Antibody substitutions at a strand-and-loop site on ComGD

This site on ComGD, a minor pilin of the Staphylococcus aureus competence type IV pilus, poses a problem of mixed chemistry. Its strands and loops set charged groups and amides beside isoleucines and aromatic rings, so a binder has to cover nonpolar surface while finding partners for the polar groups it shields from water. All structures and binding effects here come from computation, not experiment.

Target sequence: MSIFLLLTMTSKGLSNLRVIDDEANIISFITELNYIKSQAIANQGYINVRFYENSDTIKVIENNKIRFLKLKVGKIINVAKVDIIAFDKKGNINKFGSITIDNNNSIYRIIFHIEKGRIRYEKL

Starting antibody Fv: VH: EVQLVESGGGLVQPGGSLRLSCAASGFNFDYEEMHWVRKAPGKGLEWVARIDVFPRFTRYADSVKGRFTISADTSKNTAYLQMNSLRAEDTAVYYCSRGENTPFEPLNYWGQGTLVTVSS VL: DIQMTQSPSSLSASVGDRVTITCRASQDLFLFFAWYQEKPGKAPKLLIYSSSNLQSGVPSRFSGSRSGTDFTLTISSLQPEDFATYYCQQYYYVKYTFGQGTKVEIK

Here is the predicted structure of the unmutated complex.
Amino acid sequence: MSIFLLLTMTSKGLSNLRVIDDEANIISFITELNYIKSQAIANQGYINVRFYENSDTIKVIENNKIRFLKLKVGKIINVAKVDIIAFDKKGNINKFGSITIDNNNSIYRIIFHIEKGRIRYEKL
Amino acid sequence: EVQLVESGGGLVQPGGSLRLSCAASGFNFDYEEMHWVRKAPGKGLEWVARIDVFPRFTRYADSVKGRFTISADTSKNTAYLQMNSLRAEDTAVYYCSRGENTPFEPLNYWGQGTLVTVSS
Amino acid sequence: DIQMTQSPSSLSASVGDRVTITCRASQDLFLFFAWYQEKPGKAPKLLIYSSSNLQSGVPSRFSGSRSGTDFTLTISSLQPEDFATYYCQQYYYVKYTFGQGTKVEIK
């Protein structure tokens, strides 16, 4: 096996892995939020989620109990005008809004829709 | 029961500084949000500032941004409002108030207020 | 940012009257809207939260309603202790906003 081909495959493989890791962290975070939505439906109650600028820590509030969710990589850099959302017992989100995450290599915007608690993201 | 007690108000000249305190009891201060709201003579209520104690988060009304600083000391269960570069229009009764960590109850606990007078 | 336009700025009424105060938001607030009562020398008191929910300890003669961006506080039968200034307030956004107030005076 030629040293040139090995070096090329290794360099390209590392670049692809870094891109996959960046987006996978955002998808993992959205998966955690969708799990909270499922908990609100299952428990037939509201679950509140509060976001904080310059923080990797998210506050989750259910029935006056507080727990924390932590970003694995990066931090929230902007909550725009809306810093708290709630999932209701039907899985809707109570507000339209967005947050911006600096994922160390890329910047993502997470967008919250009211109907069905739909959460999407976009790379900025 | 929730209690909020403001202190530190008084007479100060324009351009001066003053620090207000809000001593809190009857709830877990460490995870709450605290607000300052003021009422100027002949005017309505005006929201001034907010702090979430943990995770730390602050926001200010445009009228005070850059001049006022909200802070909290969890060892004393006390929120503060440091007011610098005071102007005559900052004359008001200042209330501290507790917000809920839910979207259903905005400001349901209030202190008695402390008067700040900015006059030469 | 968001504007809260409250009307009327003042009104005169008699005990027993039905009183209606309106607040218009410049943007959709959904249910993140509250009403407060303020009396001279006393702290504001929360009356209505989430647009129409009565706070614990508030008399049932107070009610709130929403139609789009228009919010209404109603006192069904005014009592002597209800002569005060009333404020609407939004808490949808990180920066809270109050209306300018409505003073309810004895006729």

Antibody residues carry H: for the heavy chain or L: for the light chain, and target residues have no prefix. Numbering runs sequentially along each chain. Each mutant is made from, and compared with, the incumbent, the best design so far.

Mutant 1 combines R to I at position H:59 with F to Y at position L:32. The arginine forms a salt bridge with E53, and the phenylalanine rests against N94 and K95. The mutant is predicted to bind more tightly and becomes the incumbent. H:I59 has no lasting contact, while L:Y32 keeps the packing and adds hydrogen bonds to N94, including its backbone. The new hydroxyl may outweigh the lost salt bridge, but neither substitution is tested alone.

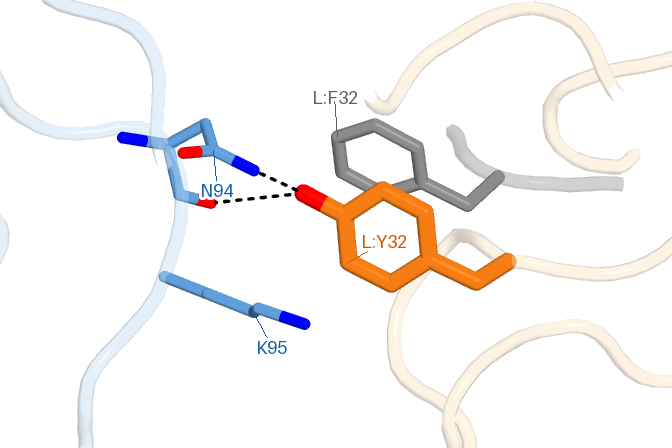
F to Y at position L:32 beside N94 and K95, with the old side chain gray, the new one orange and target residues blue, as in all close-ups. Dashes in these pictures mark polar contacts in a single prediction; the discussion ignores those that don't recur across predictions.

Mutant 2 changes F to K at position H:54, where the ring lies against F68. Predicted binding is better, and the lysine is carried forward. It still touches F68 and shows a backbone hydrogen bond to K59. Phenylalanine makes that bond in the starting design too, so the contacts do not clearly explain the gain.

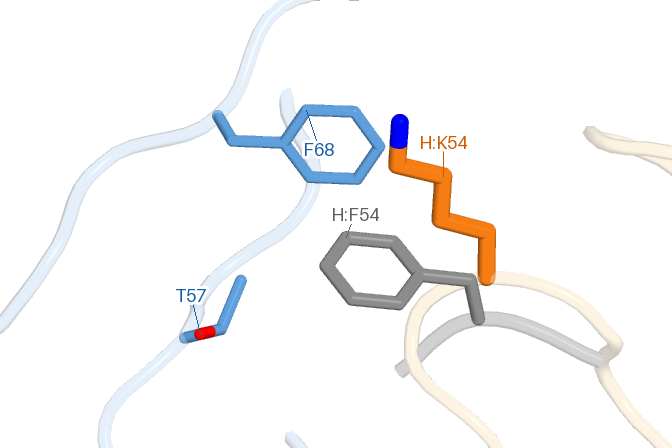
F to K at position H:54, with T57 and F68.

Mutant 3 pairs N to D at position H:101 with V to Y at position L:94. The asparagine touches I61 and makes a backbone hydrogen bond to N48. The valine sits against K81 and D83, bonding backbone to backbone with K81. This pair is predicted to bind worse and is dropped. H:D101 only grazes N48 and I61, and L:Y94 meets V79 and D83 without the K81 bond. Loosening at either spot could be responsible.

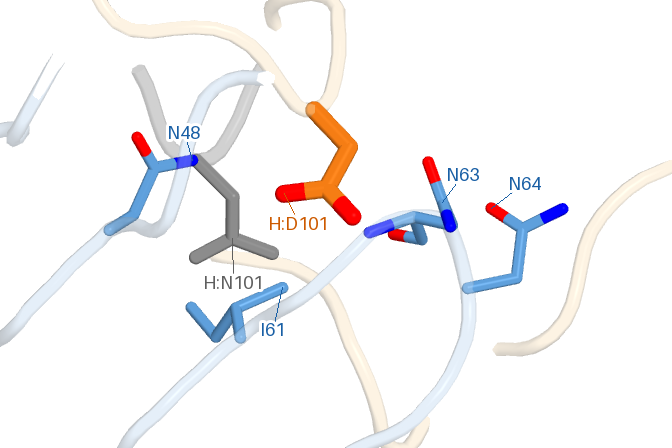
N to D at position H:101 near N48, I61, N63 and N64, with the old binder laid onto the new pose.

Mutant 4 makes E to Y at position H:32 and F to Y at position L:30. Neither old residue holds a steady target contact in the incumbent. The result is predicted to bind far more tightly and takes over as incumbent. L:Y30 lies against I114, H:Y32 stays without a stable partner, and neighboring H:Y31 now reaches N64. Better packing or a better-seated CDR-H1 loop may account for the gain, though the two substitutions cannot be separated.

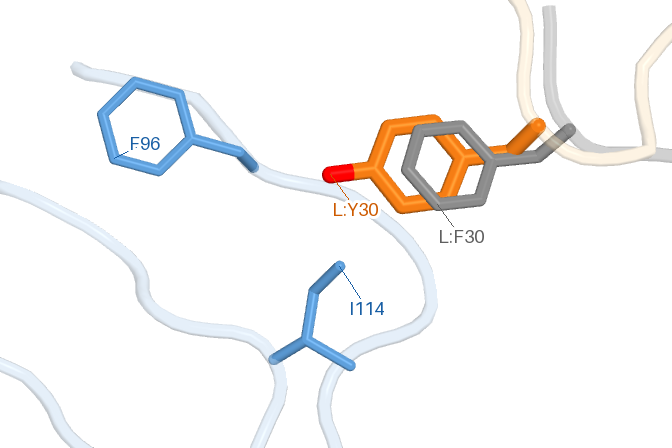
F to Y at position L:30, with F96 and I114.

Mutant 5 is T to G at position H:102, a CDR-H3 residue that hydrogen-bonds to N48. It is predicted to bind much more weakly, so the threonine stays. Glycine hardly reaches N48, and H:P103 loses its contact there too, although L:Y91 gains a backbone hydrogen bond to K95. Threonine probably both supplies a polar partner and steadies a loop that glycine leaves too flexible.

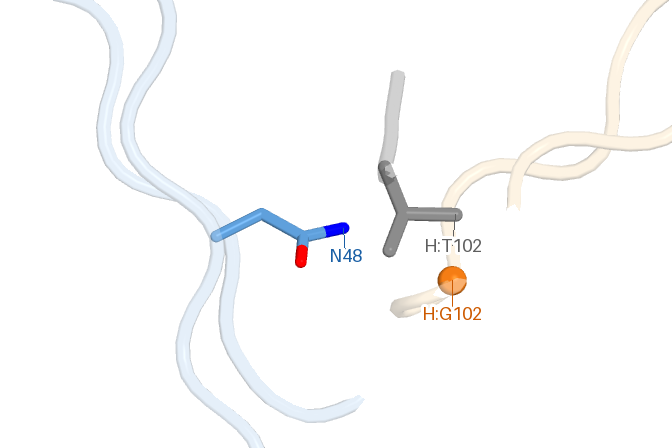
T to G at position H:102 near N48, with the old binder laid onto the new pose.

Mutant 6 substitutes Y to P at position H:31, whose ring spreads over I61, N64 and I66. Much worse binding is predicted, and the incumbent stands. Proline merely brushes N64 and I66. Its small ring likely cannot cover this largely nonpolar patch, and it may also constrain the loop backbone.

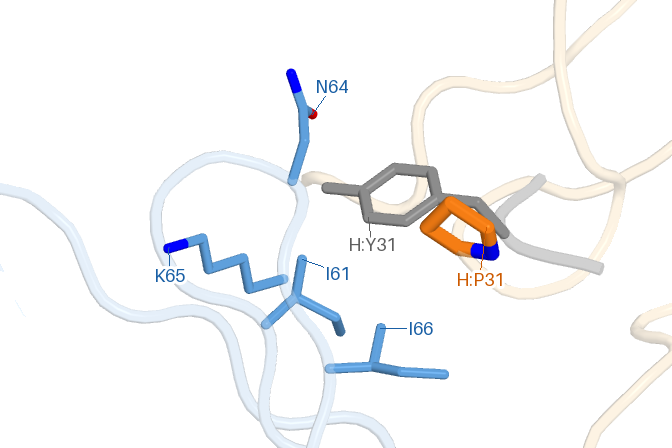
Y to P at position H:31, with I61, N64, K65 and I66.

Mutant 7 carries Y to R at position H:31 and K to F at position H:54. The tyrosine covers I61, N64 and I66, and the lysine has a backbone hydrogen bond to K59. The mutant is predicted to bind more weakly and is set aside. H:R31 retains only I66, while H:F54 keeps the K59 bond and touches F68. H:E33 and H:N101 gain contacts with R50. Thinner coverage at H:31 may contribute, as may undoing the substitution from mutant 2.

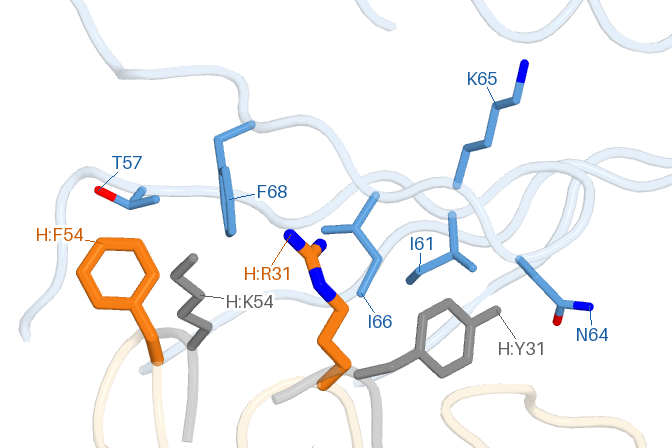
Y to R at position H:31 and K to F at position H:54, with I61, N64, I66 and F68.

Mutant 8 joins Y to T at position H:31 with P to Y at position H:55. The tyrosine lies on I61, N64 and I66, and the proline nestles against Y52, T57 and F68. Predicted binding is far worse, and neither substitution is kept. No reliable pose emerges, so new contacts cannot be read. Threonine may be too small for its patch, and tyrosine too bulky for the proline's niche.

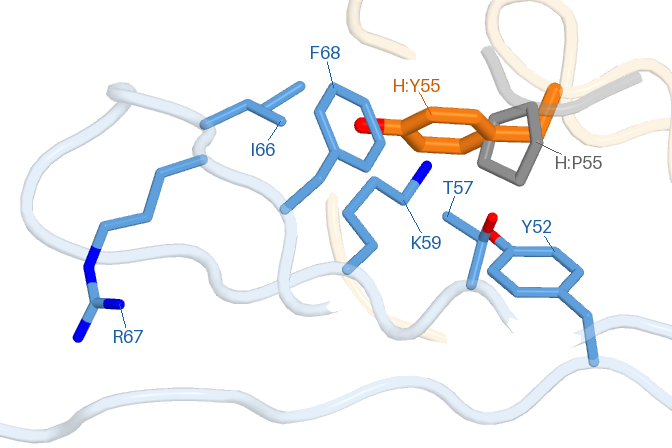
P to Y at position H:55 near Y52, T57, K59 and F68, with the mutant laid onto the earlier design's pose.

Mutant 9 has N to D at position H:101 alone. In this incumbent the asparagine hydrogen-bonds to K59, touches I61 and makes a backbone hydrogen bond to N48. The mutant is predicted to bind far more weakly and is discarded. Aspartate keeps the N48 and I61 contacts and even forms salt bridges with R50 and K59, but packing is lost between H:Y31 and N64 and between L:V94 and K81. With H:E33 and H:D52 already serving these basic residues, another carboxylate may cost more in desolvation and repulsion than it returns.

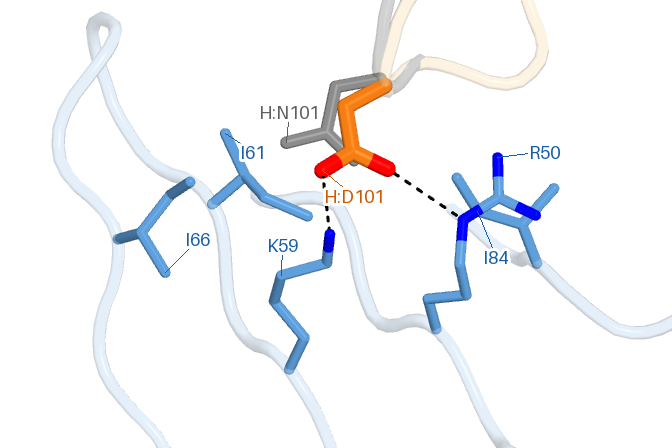
N to D at position H:101, with R50, K59, I61, I66 and I84.

Mutant 10 changes E to D at position H:33, a salt-bridge partner of R50. The prediction is for much weaker binding, so glutamate remains. The bridge survives, but H:T102 loses its bond to N48, L:Y30 leaves I114, and H:Y31 trades N64 for K59 and F68. Reaching R50 with a shorter side chain plausibly pulls the rest of the interface out of register.

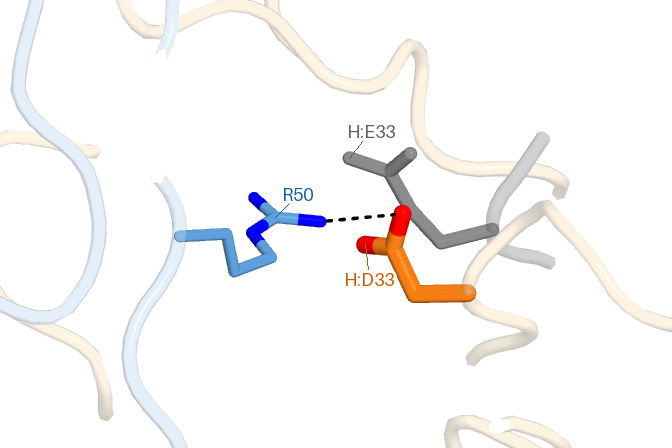
E to D at position H:33, with R50.

Mutant 11 combines Y to D at position H:31 with E to S at position H:33. The old residues cover I61, N64 and I66 and pair with R50, respectively. It is predicted to bind far worse, leaving the incumbent in place. The complex is too uncertain to assign contacts. Placing a charge by the isoleucines and removing a partner of R50 are both plausible costs.

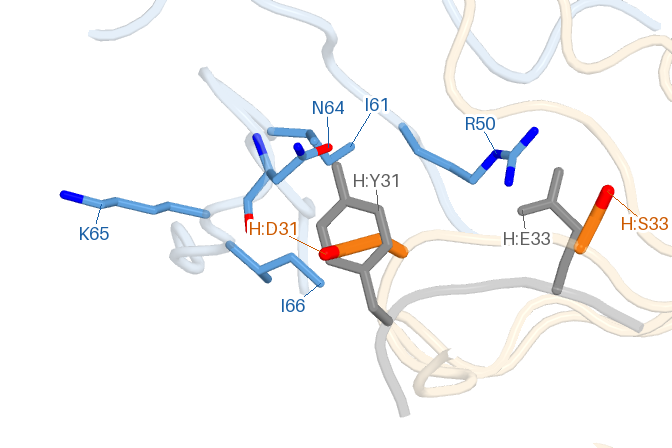
Y to D at position H:31 and E to S at position H:33 near R50, I61, N64 and I66, with the mutant laid onto the earlier design's pose.

Mutant 12 makes D to E at position H:52 and Y to G at position L:32. The aspartate bridges R50 and K59 and hydrogen-bonds to Y52, while the tyrosine bonds to N94 and rests on N94 and K95. Weaker binding is predicted, and both substitutions are dropped. H:E52 keeps its partners but comes near the like charge of D83, and L:G32 has no lasting contact. Either the repulsion or the missing ring could explain the decline.

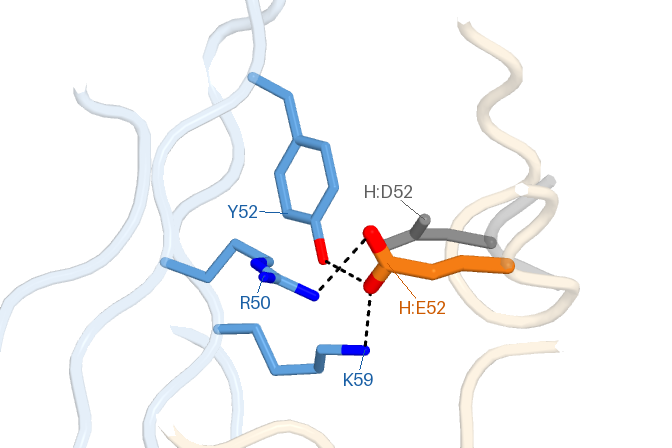
D to E at position H:52, with R50, Y52 and K59.

Mutant 13 pairs N to D at position H:101 with Y to W at position L:32. The asparagine contacts N48, K59 and I61, and the tyrosine N94 and K95. This mutant is predicted to bind much worse and is not kept. H:D101 holds N48 and I61 but loses K59, L:W32 packs without hydrogen bonds to N94, and H:Y31 leaves N64. Since the aspartate alone brings a large predicted loss, the tryptophan's share is unclear.

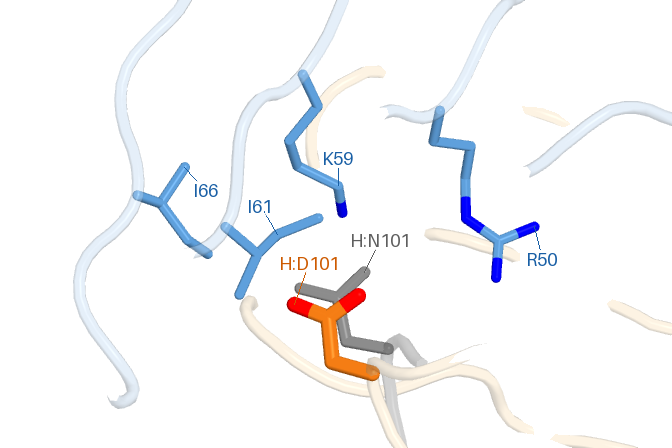
N to D at position H:101, with R50, K59, I61 and I66.

Mutant 14 has N to D at position H:101 and Y to F at position L:32, replacing the amide beside N48, K59 and I61 and the phenol on N94 and K95. Binding is predicted to be far weaker, and the incumbent holds. H:D101 bridges R50 and K59 but lacks the N48 bond, L:F32 packs without bonding to N94, and H:Y31 again leaves N64. The aspartate could suffice for the loss, as every mutant carrying it fares worse, with or without salt bridges.

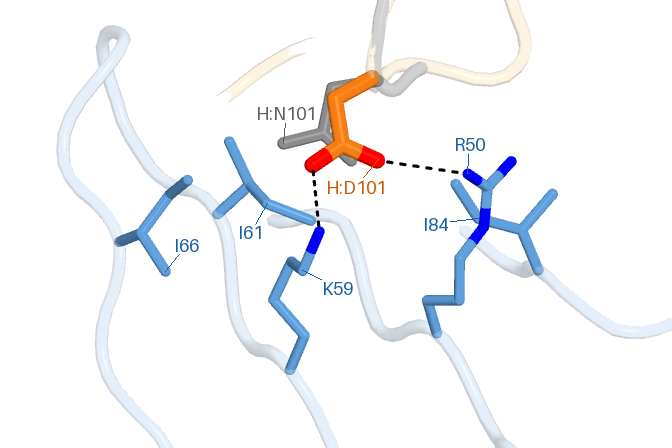
N to D at position H:101, among R50, K59, I61, I66 and I84.

Mutant 15 brings Y to I at position H:31 and Y to K at position L:92. H:Y31 covers I61, N64 and I66, while L:Y92 lies against V82 and K95 and hydrogen-bonds to K95 and F96 through backbone groups. It is predicted to bind worse, so both tyrosines stay. H:I31 misses I61, and L:K92 only skims K81, V82 and K95. CDR-H1 gains hydrogen bonds to K59 and N64, but contacts with N48 and I114 are lost elsewhere. A lysine among target lysines seems a poor match, though the smaller residue at H:31 may also matter.

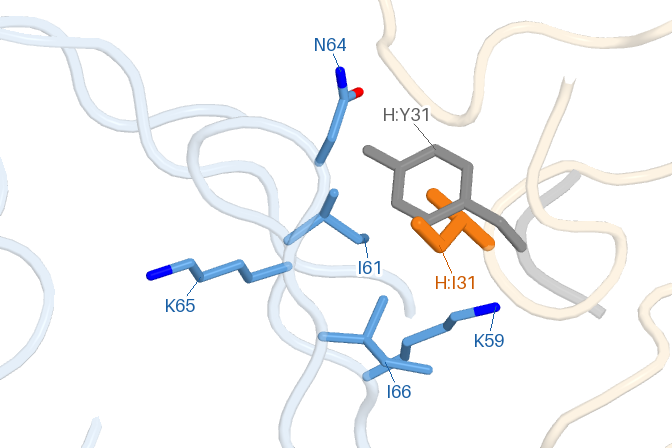
Y to I at position H:31, with K59, I61, N64, K65 and I66.

Mutant 16 combines R to Y at position H:50 with F to K at position H:57. H:R50 forms a salt bridge with D83 while sitting near the target's own R50, and H:F57 leans on Y52. The mutant is predicted to bind far more weakly and is rejected. No dependable pose is available to explain it. Any relief of repulsion between the arginines may be outweighed by removing the partner of D83 or the ring on Y52.

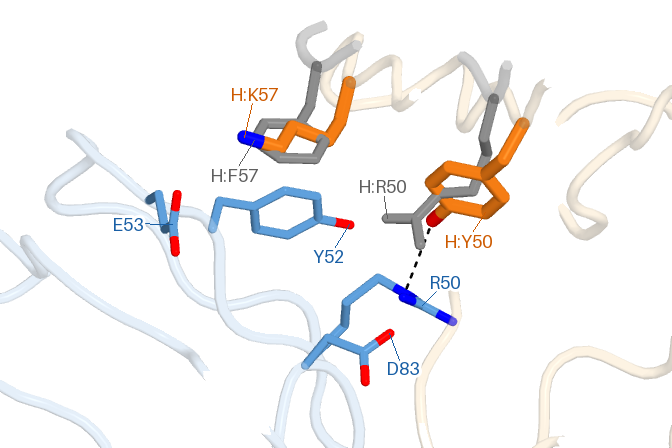
R to Y at position H:50 and F to K at position H:57 near R50, Y52, E53 and D83, with the mutant laid onto the earlier design's pose.

Mutant 17 makes P to L at position H:103 and Y to W at position L:93. The proline fits among N48, I84, A86 and N94, and the tyrosine rests on K81 and V82. Predicted binding is much worse, and the incumbent is unchanged. H:L103 scarcely meets N48, and L:W93 keeps only K81. The pose shifts, breaking the salt bridges from H:E33 to R50 and from H:R50 to D83. One or both larger side chains probably cannot fit the original arrangement.

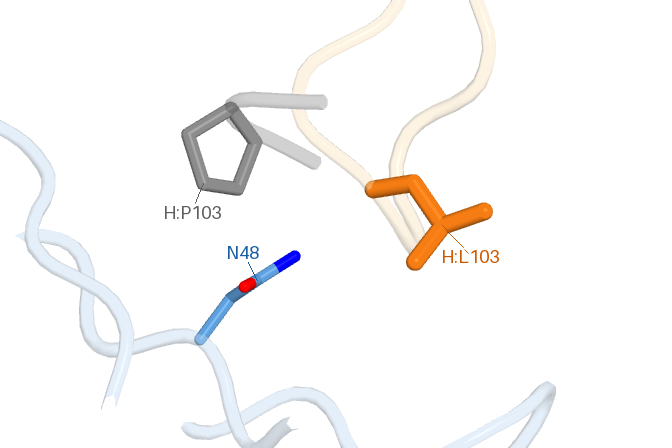
P to L at position H:103 near N48, with the old binder laid onto the new pose.

The best design overall is mutant 4, which has a confidently modelled interface and is predicted to bind far more tightly than the start. It carries E to Y at position H:32, F to K at position H:54, R to I at position H:59, and F to Y at positions L:30 and L:32.

Final sequence: VH: EVQLVESGGGLVQPGGSLRLSCAASGFNFDYYEMHWVRKAPGKGLEWVARIDVKPRFTIYADSVKGRFTISADTSKNTAYLQMNSLRAEDTAVYYCSRGENTPFEPLNYWGQGTLVTVSS VL: DIQMTQSPSSLSASVGDRVTITCRASQDLYLYFAWYQEKPGKAPKLLIYSSSNLQSGVPSRFSGSRSGTDFTLTISSLQPEDFATYYCQQYYYVKYTFGQGTKVEIK

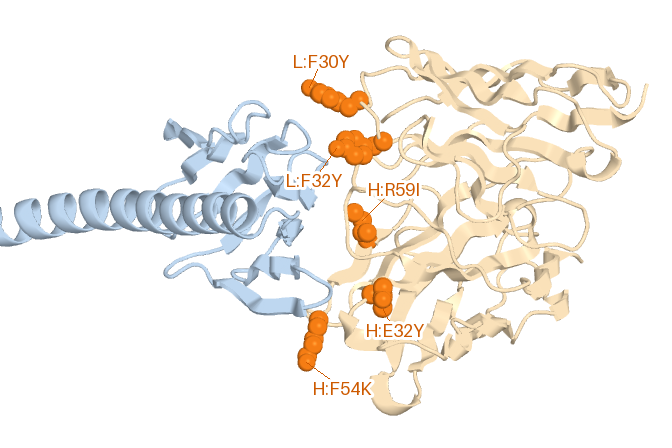
The whole final complex, with the target pale blue, the binder pale orange and side chains that differ from the start as orange spheres.

For this target, the predictions favor a closely fitted polar center. Glutamate at H:33 and aspartate at H:52 pair with R50, the latter also with K59, and arginine at H:50 meets D83. In CDR-H3 they favor neutral asparagine at H:101 and threonine at H:102 for hydrogen bonding around N48, followed by a compact proline at H:103.

Around that center they favor rings: tyrosine at H:31 over I61, N64 and I66, proline at H:55 and phenylalanine at H:57 against Y52, and tyrosines at L:32 and L:92 that both pack and hydrogen-bond along N94 to F96. Lysine is preferred to phenylalanine at H:54. The tyrosines at H:32 and L:30 are supported only as a pair, and several other preferences likewise rest on double mutants.

The predictions argue against an extra acid at H:101, a shorter acid at H:33, glycine at H:102 and loss of the aromatic ring at H:31. Less certainly, they disfavor added bulk at the interface prolines. A salt bridge gained or preserved does not ensure tighter predicted binding here when the surrounding contacts slip.